The target is a protein with a SleB cell wall hydrolase domain. Its site, made largely of loops, faces an antibody Fv.

Target sequence: MGQDRDVDVLARTLWGEARGEGAAGMVAVGWTIRNRAAKPSWWGRDIVSVCQAPYQFSCWNKSDPNYPYLSGAKQIPAGEYLRAREASLAVISGSQPDPTGGATHYYATTMAKPPAWAAQAKRTATIGRHVFFRDVP

Starting antibody: VH: QVQLQQSGPGLVKPSQTLSLTCTVAGGSISSRDYYWSWIRQPAGKGLEWIGRIYYDGKTYYNPSLKSRVTISVDTSKNQFSLRLSSVTAEDTAVYYCARDGGGPGDGPFYSDVWGKGTTVTVSS VL: AIRMTQSPSSLSASVGDRVTITCQASQDINMALNWYQQKPGKAPKLLIYVADKLHTGVPSRFSGSGFGTDFTFTISSLQPEDIATYYCQQIYGHSSTFGQGTKLEIK

This is the structural model for those sequences.
């Protein structure tokens, strides 16, 4: 029961955040969410709370064009949902191991200037268009 | 070292608009790492958060003040400003500007640099 | 809006005492809580952010803890310069809220 909601909320978050990054990108983002849930902080203490932490994933903002798909007011296209759900299941079960090296943060490689927190953290992976970091202070 | 320099009148008549400006010195207001906020404190009372702005103009306001508050940014002058309309004696307070760390992608926000405050009295 | 209830509202203690101040949030705010010190006539100063992280330059006698709704601020050995009012601040959502403050005096 709780695992079904975890799988669904994570799948919708991955669809909103990383559907353009393919399966590998969605698994990578999903693992950062799982790593956050395992190390509770301002971002929350479980999959659902980390996904829905205020303003962390813009797709959960009511003004975001994707929010109706996350809330269920509109249907995510079935094929896209199934691919996101497969990534979600792989992350939650651990059937695909963590490709991010324990990361809790990432930023897009297209950013003109890295976020200030990146200078004090350990870069652990580059996957798709994202650079992943752990040990952010 | 970033410093926040406040300016604006200390006396405002009832029903008028309170207008304050905060200038960022020793740094750039156009930073993706920071938000810029206003906080007030009536004499002998606690702190009340008014709102914050990002350099792109995105704002967030205290719901109890939202109908009367406008925060704006002027990146060319390295400044952000507070306007509070239709003031009453209840708006008499010390007004502070602050820099909020945390930024997008690494919340939450914390005010790590503060202006010295501007005492604003609403009186006829 | 998330309400922050701070206890006690005032407190008197001796130099060297362990001082504890608490904040309670009206809902779960994870660790999204800051602590500020305000000395008379001065702007507030950040001491602790994200419940337990010490801001740069803040003495190690200051600490914080908590998760969810109940948060604690501690001064391990009170010093004379710690006379101030202390405020917690929730920063969970877009709208922030301060506690009402705790005035700390030295006996």
């Amino acid at each position: 029961m709780g695992q079904d909601r975890d799988v669904d909320v994570l799948a919708r978050t991955l669809w909103g955040e990383a559907r353009g990054e393919g399966a590998a990108g969605m698994v990578a983002v999903g693992w950062t969410i799982r790593n956050r849930a395992a190390k509770p902080s301002w971002w929350g203490r479980d999959i659902v709370s980390v996904c829905q932490a205020p303003y962390q994933f813009s797709c959960w903002n009511k003004s975001d064009p994707n929010y109706p798909y996350l809330s269920g007011a509109k249907q995510i296209p079935a094929g896209e949902y199934l691919r996101a759900r497969e990534a979600s299941l792989a992350v939650i079960s651990g059937s695909q191991p963590d490709p991010t090296g324990g990361a809790t943060h990432y930023y897009a490689t297209t950013m003109a200037k890295p976020p200030a927190w990146a200078a004090q953290a350990k870069r652990t992976a580059t996957i798709g268009r994202h650079v992943f970091f752990r040990d952010v202070p | 070292q970033v410093q926040l320099q406040q300016s604006g009148p200390g006396l405002v008549k009832p029903s008028q608009t309170l207008s304050l400006t905060c200038t960022v010195a020793g740094g750039s207001i156009s930073s993706r790492d920071y938000y810029w906020s206003w906080i007030r404190q009536p004499a002998g009372k606690g702190l009340e958060w008014i709102g914050r702005i990002y350099y792109d103009g995105k704002t967030y306001y205290n719901p109890s003040l939202k109908s009367r508050v406008t925060i704006s940014v002027d990146t060319s002058k390295n400044q952000f400003s507070l306007r509070l309309s239709s003031v009453t004696a209840e708006d008499t307070a010390v007004y502070y500007c602050a820099r909020d760390g945390g930024g997008p992608g690494d919340g939450p926000f914390y005010s790590d640099v503060w202006g010295k405050g501007t005492t604003v009295t609403v009186s006829s | 809006a998330i309400r922050m209830t701070q206890s006690p509202s005032s407190l008197s203690a001796s130099v060297g005492d362990r001082v504890t101040i608490t904040c309670q949030a009206s809902q779960d705010i994870n660790m999204a809580l800051n602590w500020y010190q305000q000395k008379p006539g001065k702007a507030p100063k950040l001491l602790i952010y994200v419940a337990d992280k010490l801001h740069t330059g803040v003495p190690s006698r200051f600490s914080g803890s908590g998760f969810g709704t109940d948060f604690t601020f501690t001064i391990s050995s009170l010093q004379p310069e710690d006379i101030a009012t202390y405020y917690c601040q929730q920063i969970y959502g877009h709208s922030s809220t301060f506690g009402q403050g705790t005035k700390l005096e030295i006996k």

At the start, light-chain residues cover target Pro40 to Arg45, Pro54 and Tyr55, while heavy-chain loops reach target Trp42, His105, Met111, Ala116 and Trp117. Numbering runs sequentially along each chain. All structures and outcomes are computed, so experiments might disagree. Each mutant is built on and compared with the incumbent, the best design so far.

Does binding survive asparagine in place of heavy-chain Gly105 and tyrosine in place of light-chain His94?

Result: Yes, it is predicted to improve, and both edits carry forward. The tyrosine still rests against target Tyr55, but its hydrogen bond moves to target Asn61. The asparagine only grazes the target, and contacts with target Met111 and Ala116 lapse. Neither edit can be credited alone.

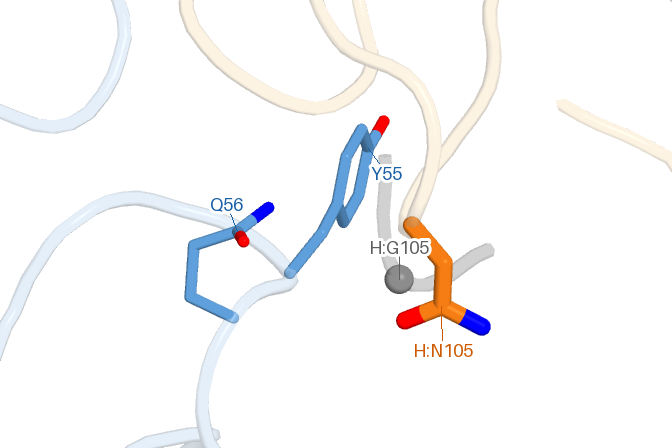
Asparagine (orange) in place of heavy-chain Gly105 (gray), with target Tyr55 and Gln56 (blue). Throughout, dashed lines are the polar contacts of just the one model drawn; only those that persist from model to model count as bonds in the text.

Gain, loss, or wash for glycine in place of heavy-chain Asp106 and asparagines in place of light-chain Met31 and Ala32?

Result: A predicted gain, giving a new incumbent. Both asparagines add hydrogen bonds to the target's Trp42 backbone, which the old nonpolar side chains cannot offer. Heavy-chain position 106 stays marginal. The pose also shifts, recovering target Met111 and Ala116, so credit is hard to divide.

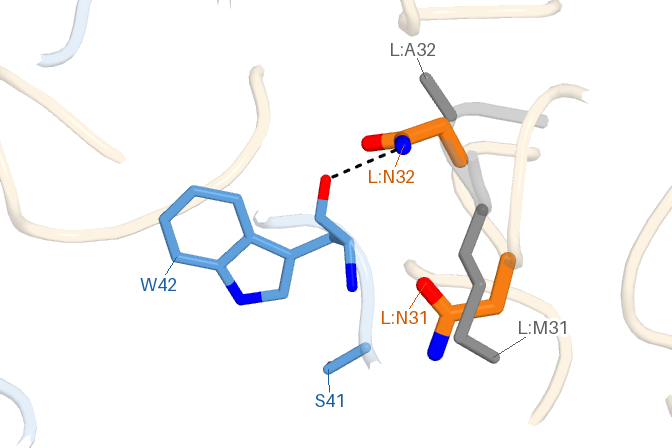
Asparagines in place of light-chain Met31 and Ala32, with target Ser41 and Trp42.

Is threonine in place of heavy-chain Gly102, with histidine in place of light-chain Asn31 and glutamate in place of light-chain Lys53, a gain, a loss, or neutral?

Result: A large predicted loss, with no reliable pose. Of the replaced residues, only light-chain Asn31 has substantial contacts, so disturbing its bond to target Trp42 is one possible cause.

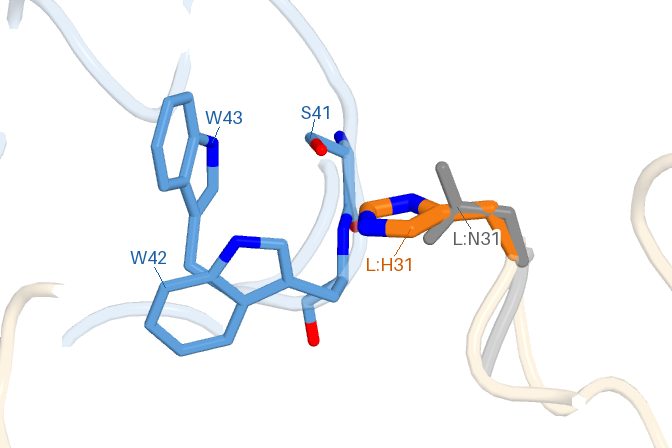
Histidine in place of light-chain Asn31, overlaid on the earlier pose, with target Ser41, Trp42 and Trp43.

Is tyrosine in place of heavy-chain Asn105, with tryptophan in place of light-chain Asp28, an upgrade?

Result: No, it's a steep predicted downgrade, and the antibody's placement is uncertain. Tryptophan cannot reproduce aspartate's salt bridge to target Arg45, and either new ring might crowd the interface.

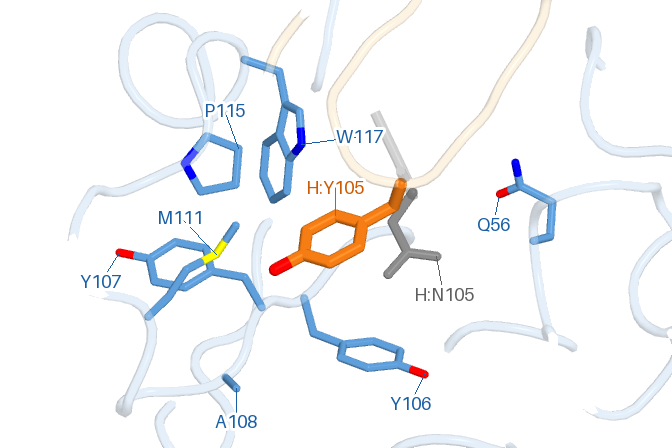
Tyrosine in place of heavy-chain Asn105, with target Gln56, Tyr106 and Trp117.

Does binding survive phenylalanine in place of heavy-chain Tyr60, serine in place of heavy-chain Gly106 and threonine in place of light-chain Asn30?

Result: Yes, it is predicted to stay about the same, and the incumbent stands. Phenylalanine preserves the packing against target Tyr55, and serine remains peripheral. Threonine trades a hydrogen bond to target Arg45 for one to the target's Ser41 backbone.

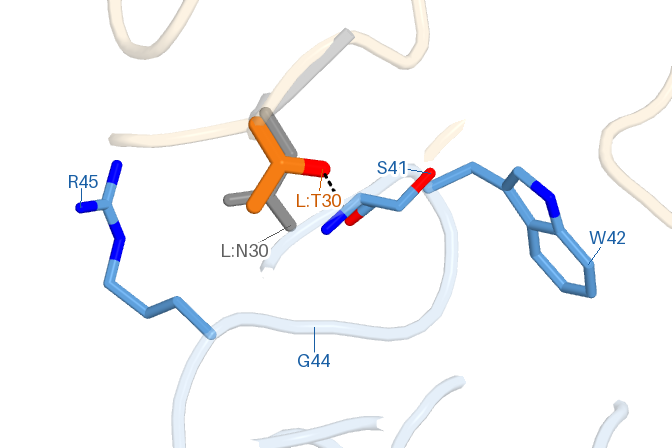
Threonine in place of light-chain Asn30, with target Ser41, Gly44 and Arg45.

Gain, loss, or wash for phenylalanine in place of heavy-chain Tyr60 and asparagine in place of light-chain Tyr94?

Result: A large predicted loss. Asparagine hydrogen-bonds to target Tyr55 but gives up the ring's packing across target Pro54, Tyr55 and Asn61. That is the likelier cause, since the phenylalanine keeps its contact and also appears in the preceding neutral mutant.

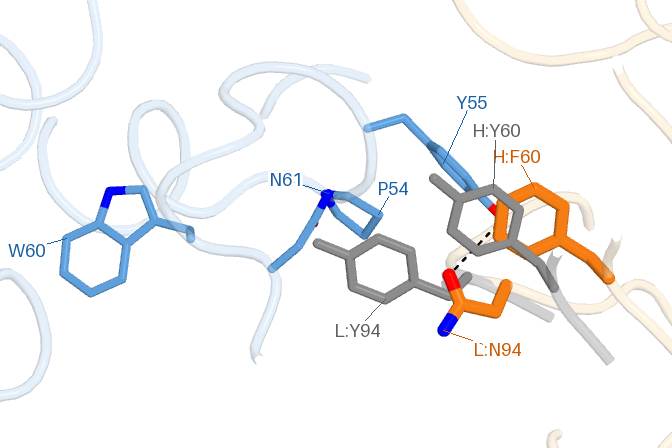
Asparagine in place of light-chain Tyr94 and phenylalanine in place of heavy-chain Tyr60, with target Pro54, Tyr55 and Asn61.

Does alanine in place of heavy-chain Gly107 count as gain, loss, or neutral?

Result: Neutral in the prediction, so it is not kept. Both residues merely brush target Trp42, suggesting the added methyl has little to grip.

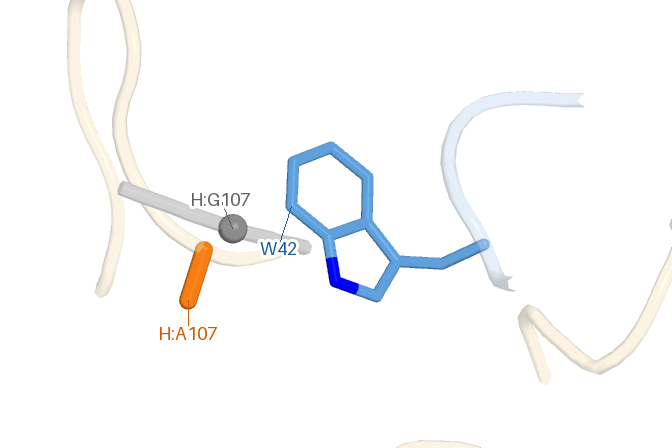
Alanine in place of heavy-chain Gly107, with target Trp42.

Is tyrosine in place of heavy-chain Gly106 an upgrade over the incumbent?

Result: No, it's a predicted downgrade. Where glycine makes little contact, tyrosine lies against target Ala116 and Trp117 and bonds to the former's backbone. But heavy-chain Asp33 loses its own hold on that alanine, so the newcomer may displace a better partner.

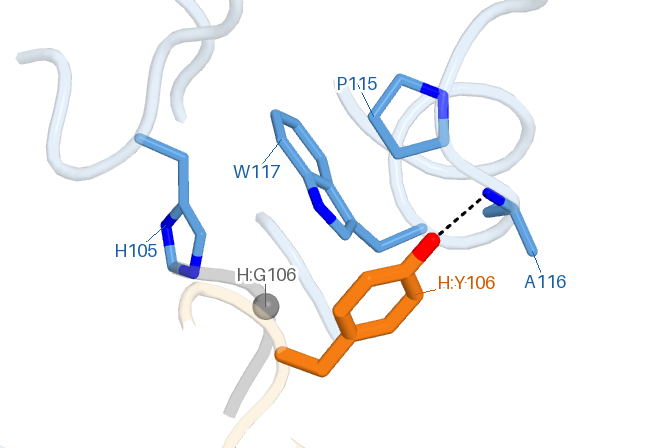
Tyrosine in place of heavy-chain Gly106, with target Ala116 and Trp117.

Does binding survive valine in place of heavy-chain Phe109 intact?

Result: No, predicted binding weakens sharply. Valine seems too short to reach target Tyr55 as phenylalanine does. Light-chain Tyr94 also loses its backbone hydrogen bond to that residue.

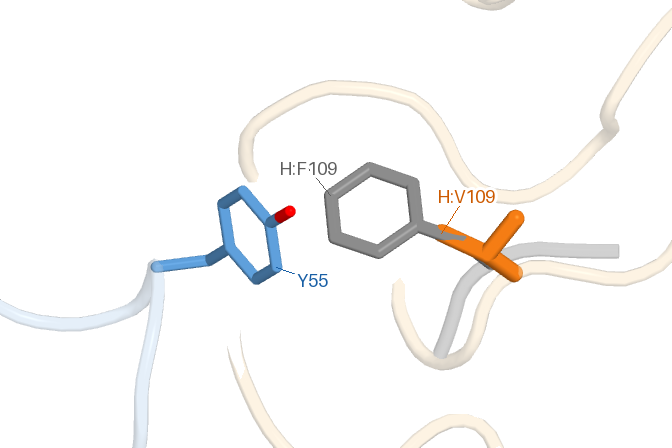
Valine in place of heavy-chain Phe109, with target Tyr55.

Gain, loss, or wash for glycine in place of heavy-chain Pro108 and serine in place of light-chain Asp28?

Result: A large predicted loss, without a dependable pose. The edits remove a rigid ring from beside target Trp42 and the charge paired with target Arg45. Either could be responsible.

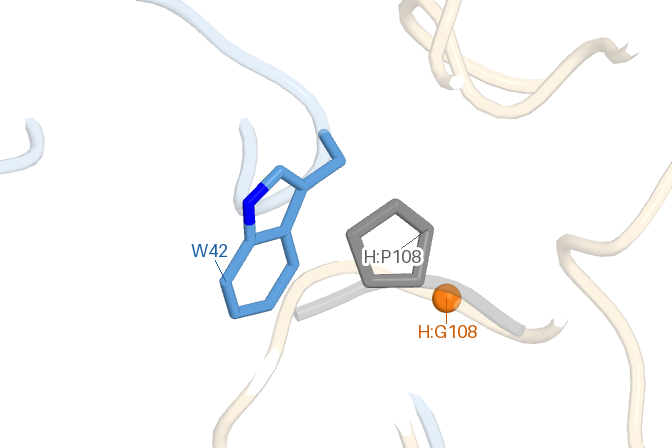
Glycine in place of heavy-chain Pro108, with target Trp42.

Is histidine in place of both heavy-chain Tyr35 and light-chain Tyr94, with phenylalanine in place of heavy-chain Asn105, a gain, a loss, or neutral?

Result: A large computed loss. Heavy-chain position 35 lets go of target Tyr55, and light-chain position 94 of target Asn61. The phenylalanine's new packing against target Tyr106 and Trp117 apparently fails to compensate.

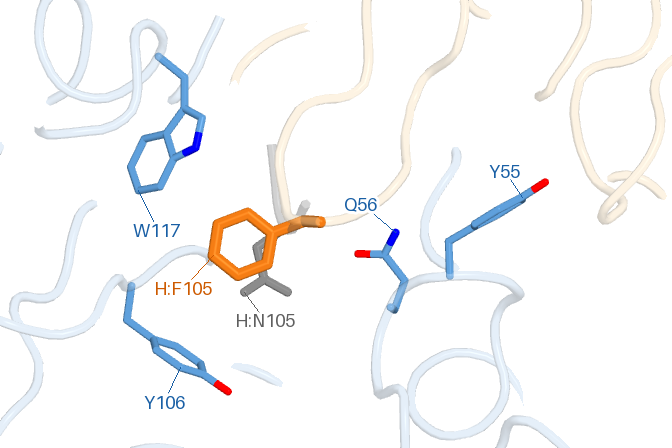
Phenylalanine in place of heavy-chain Asn105, with target Gln56, Tyr106 and Trp117.

Is tryptophan in place of heavy-chain Phe109, with arginine in place of light-chain Asn30, an upgrade?

Result: No, it's a severe predicted downgrade. Tryptophan still meets target Tyr55, but heavy-chain Arg52 loses its hydrogen bond there. The new arginine bonds to the target's backbone instead of target Arg45. Excess bulk or neighbouring positive charges may be the cost.

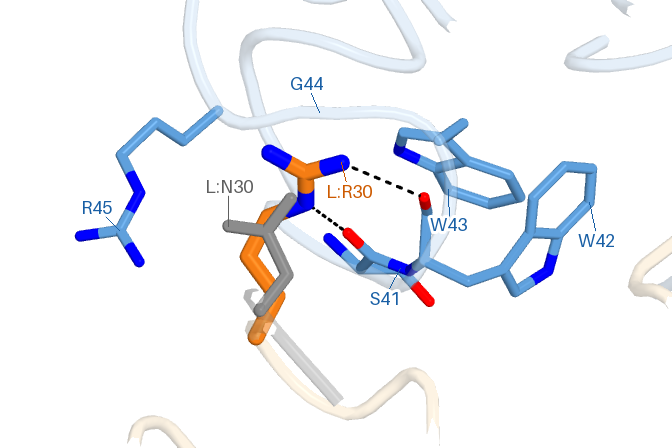
Arginine in place of light-chain Asn30, with target Ser41, Trp42 and Arg45.

Does binding survive phenylalanine in place of light-chain Asn30?

Result: Yes, predicted binding improves, and this mutant becomes the incumbent. A hydrogen bond to target Arg45 gives way to packing across target Gly44, Arg45 and Ser49, while light-chain Tyr92 regains target Pro54. A broad, flat ring appears to suit this patch.

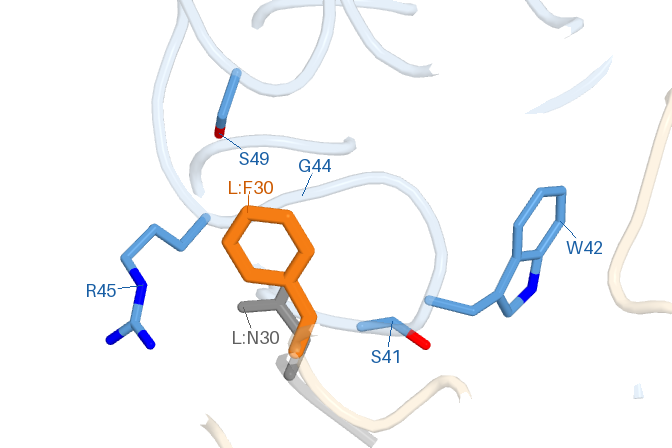
Phenylalanine in place of light-chain Asn30, with target Gly44, Arg45 and Ser49.

Gain, loss, or wash for serine in place of heavy-chain Tyr35, glutamate in place of light-chain Phe30 and glycine in place of light-chain Asn32?

Result: A large predicted loss, leaving the pose unresolved. The side chains facing target Tyr55, Arg45 and Trp42 all change together, so no single cause emerges.

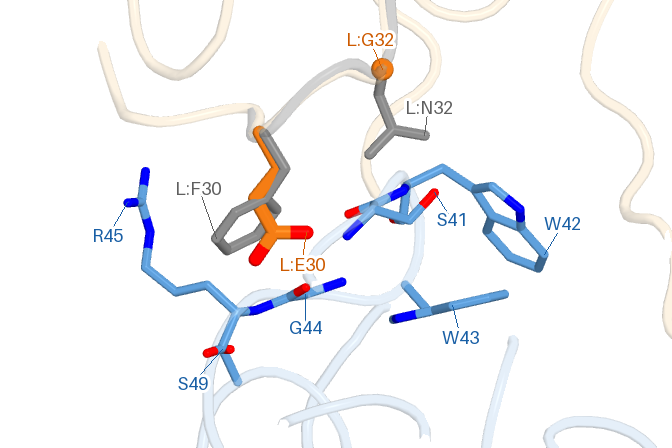
Glutamate in place of light-chain Phe30 and glycine in place of light-chain Asn32, overlaid on the earlier pose, with target Trp42 and Arg45.

Is glutamate in place of heavy-chain Gly106, with leucine in place of light-chain Phe30, a gain, a loss, or neutral?

Result: A large modelled loss. Glutamate reaches target Trp117, but glycine's backbone bond to target Gln56 disappears, as does heavy-chain Asp33's hold on target Ala116. Leucine picks up target Ser41 and Trp42 while dropping target Ser49. Both edits may contribute.

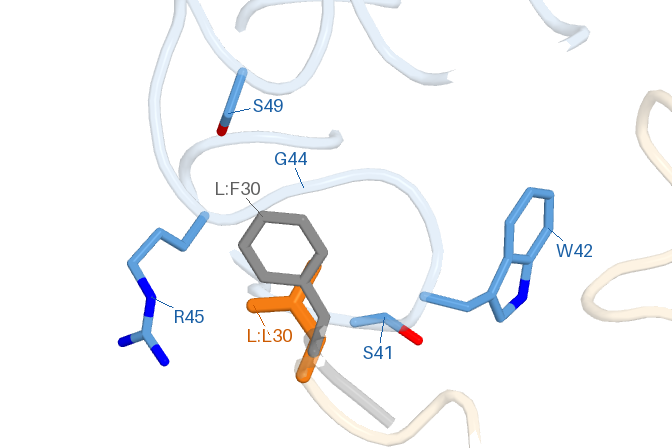
Leucine in place of light-chain Phe30, with target Ser41, Trp42, Arg45 and Ser49.

Is tyrosine in place of light-chain Phe30 an upgrade?

Result: No, it's a predicted sideways move, and phenylalanine stays. The ring still covers target Gly44 and Arg45, and losing target Ser49 seems to cost little.

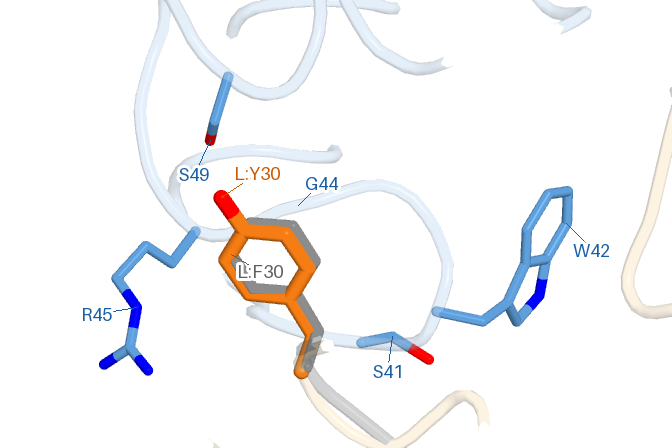
Tyrosine in place of light-chain Phe30, with target Gly44, Arg45 and Ser49.

Does binding survive threonine in place of heavy-chain Gly106, leucine in place of heavy-chain Phe109 and tyrosine in place of light-chain Phe30?

Result: No, it is predicted to weaken. The tyrosine is neutral alone, which points toward the heavy-chain edits. Threonine exchanges target Gln56 for target His105 and Trp117, and leucine still touches target Tyr55. These contacts do not clearly explain the decline.

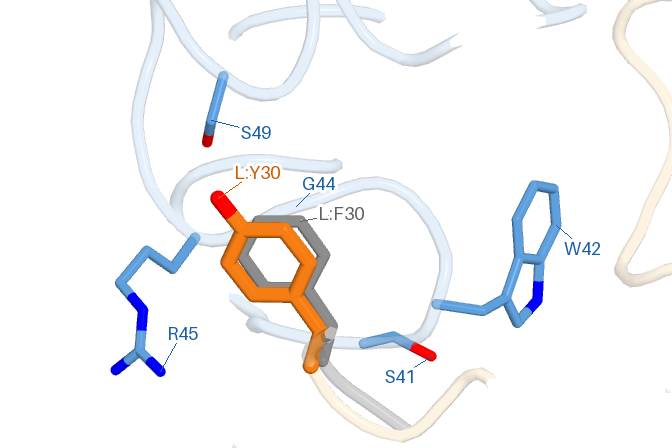
Tyrosine in place of light-chain Phe30 in this combined mutant, with target Gly44 and Arg45.

The best design, predicted to be far better than the start, carries heavy-chain Asn105 and Gly106 with light-chain Phe30, Asn31, Asn32 and Tyr94.

Final antibody: VH: QVQLQQSGPGLVKPSQTLSLTCTVAGGSISSRDYYWSWIRQPAGKGLEWIGRIYYDGKTYYNPSLKSRVTISVDTSKNQFSLRLSSVTAEDTAVYYCARDGGGPNGGPFYSDVWGKGTTVTVSS VL: AIRMTQSPSSLSASVGDRVTITCQASQDIFNNLNWYQQKPGKAPKLLIYVADKLHTGVPSRFSGSGFGTDFTFTISSLQPEDIATYYCQQIYGYSSTFGQGTKLEIK

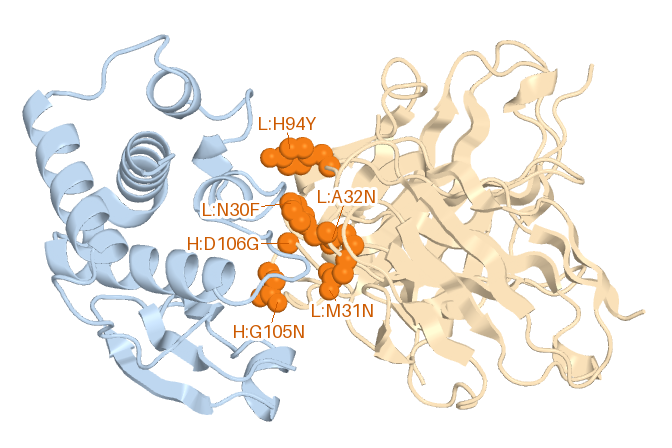
The final complex, with the target pale blue, the antibody pale orange and changed side chains as orange spheres.

What does this target want from a binder?

The predictions favor aromatic rings around target Tyr55, supplied by heavy-chain Tyr35, Tyr60 and Phe109 and light-chain Tyr94. At target Trp42, they favor backbone hydrogen bonds from light-chain Asn31 and Asn32, alongside packing from heavy-chain Pro108. At target Arg45, they favor a negative charge at light-chain position 28 and phenylalanine or tyrosine at light-chain position 30.

They also favor glycine or serine at heavy-chain position 106, leaving target Ala116 to heavy-chain Asp33. The clearest things to avoid are tyrosine at that position and valine at heavy-chain position 109. Losing the charge of light-chain Asp28 or the ring of light-chain Tyr94 also looks costly, though that evidence comes only from combined edits.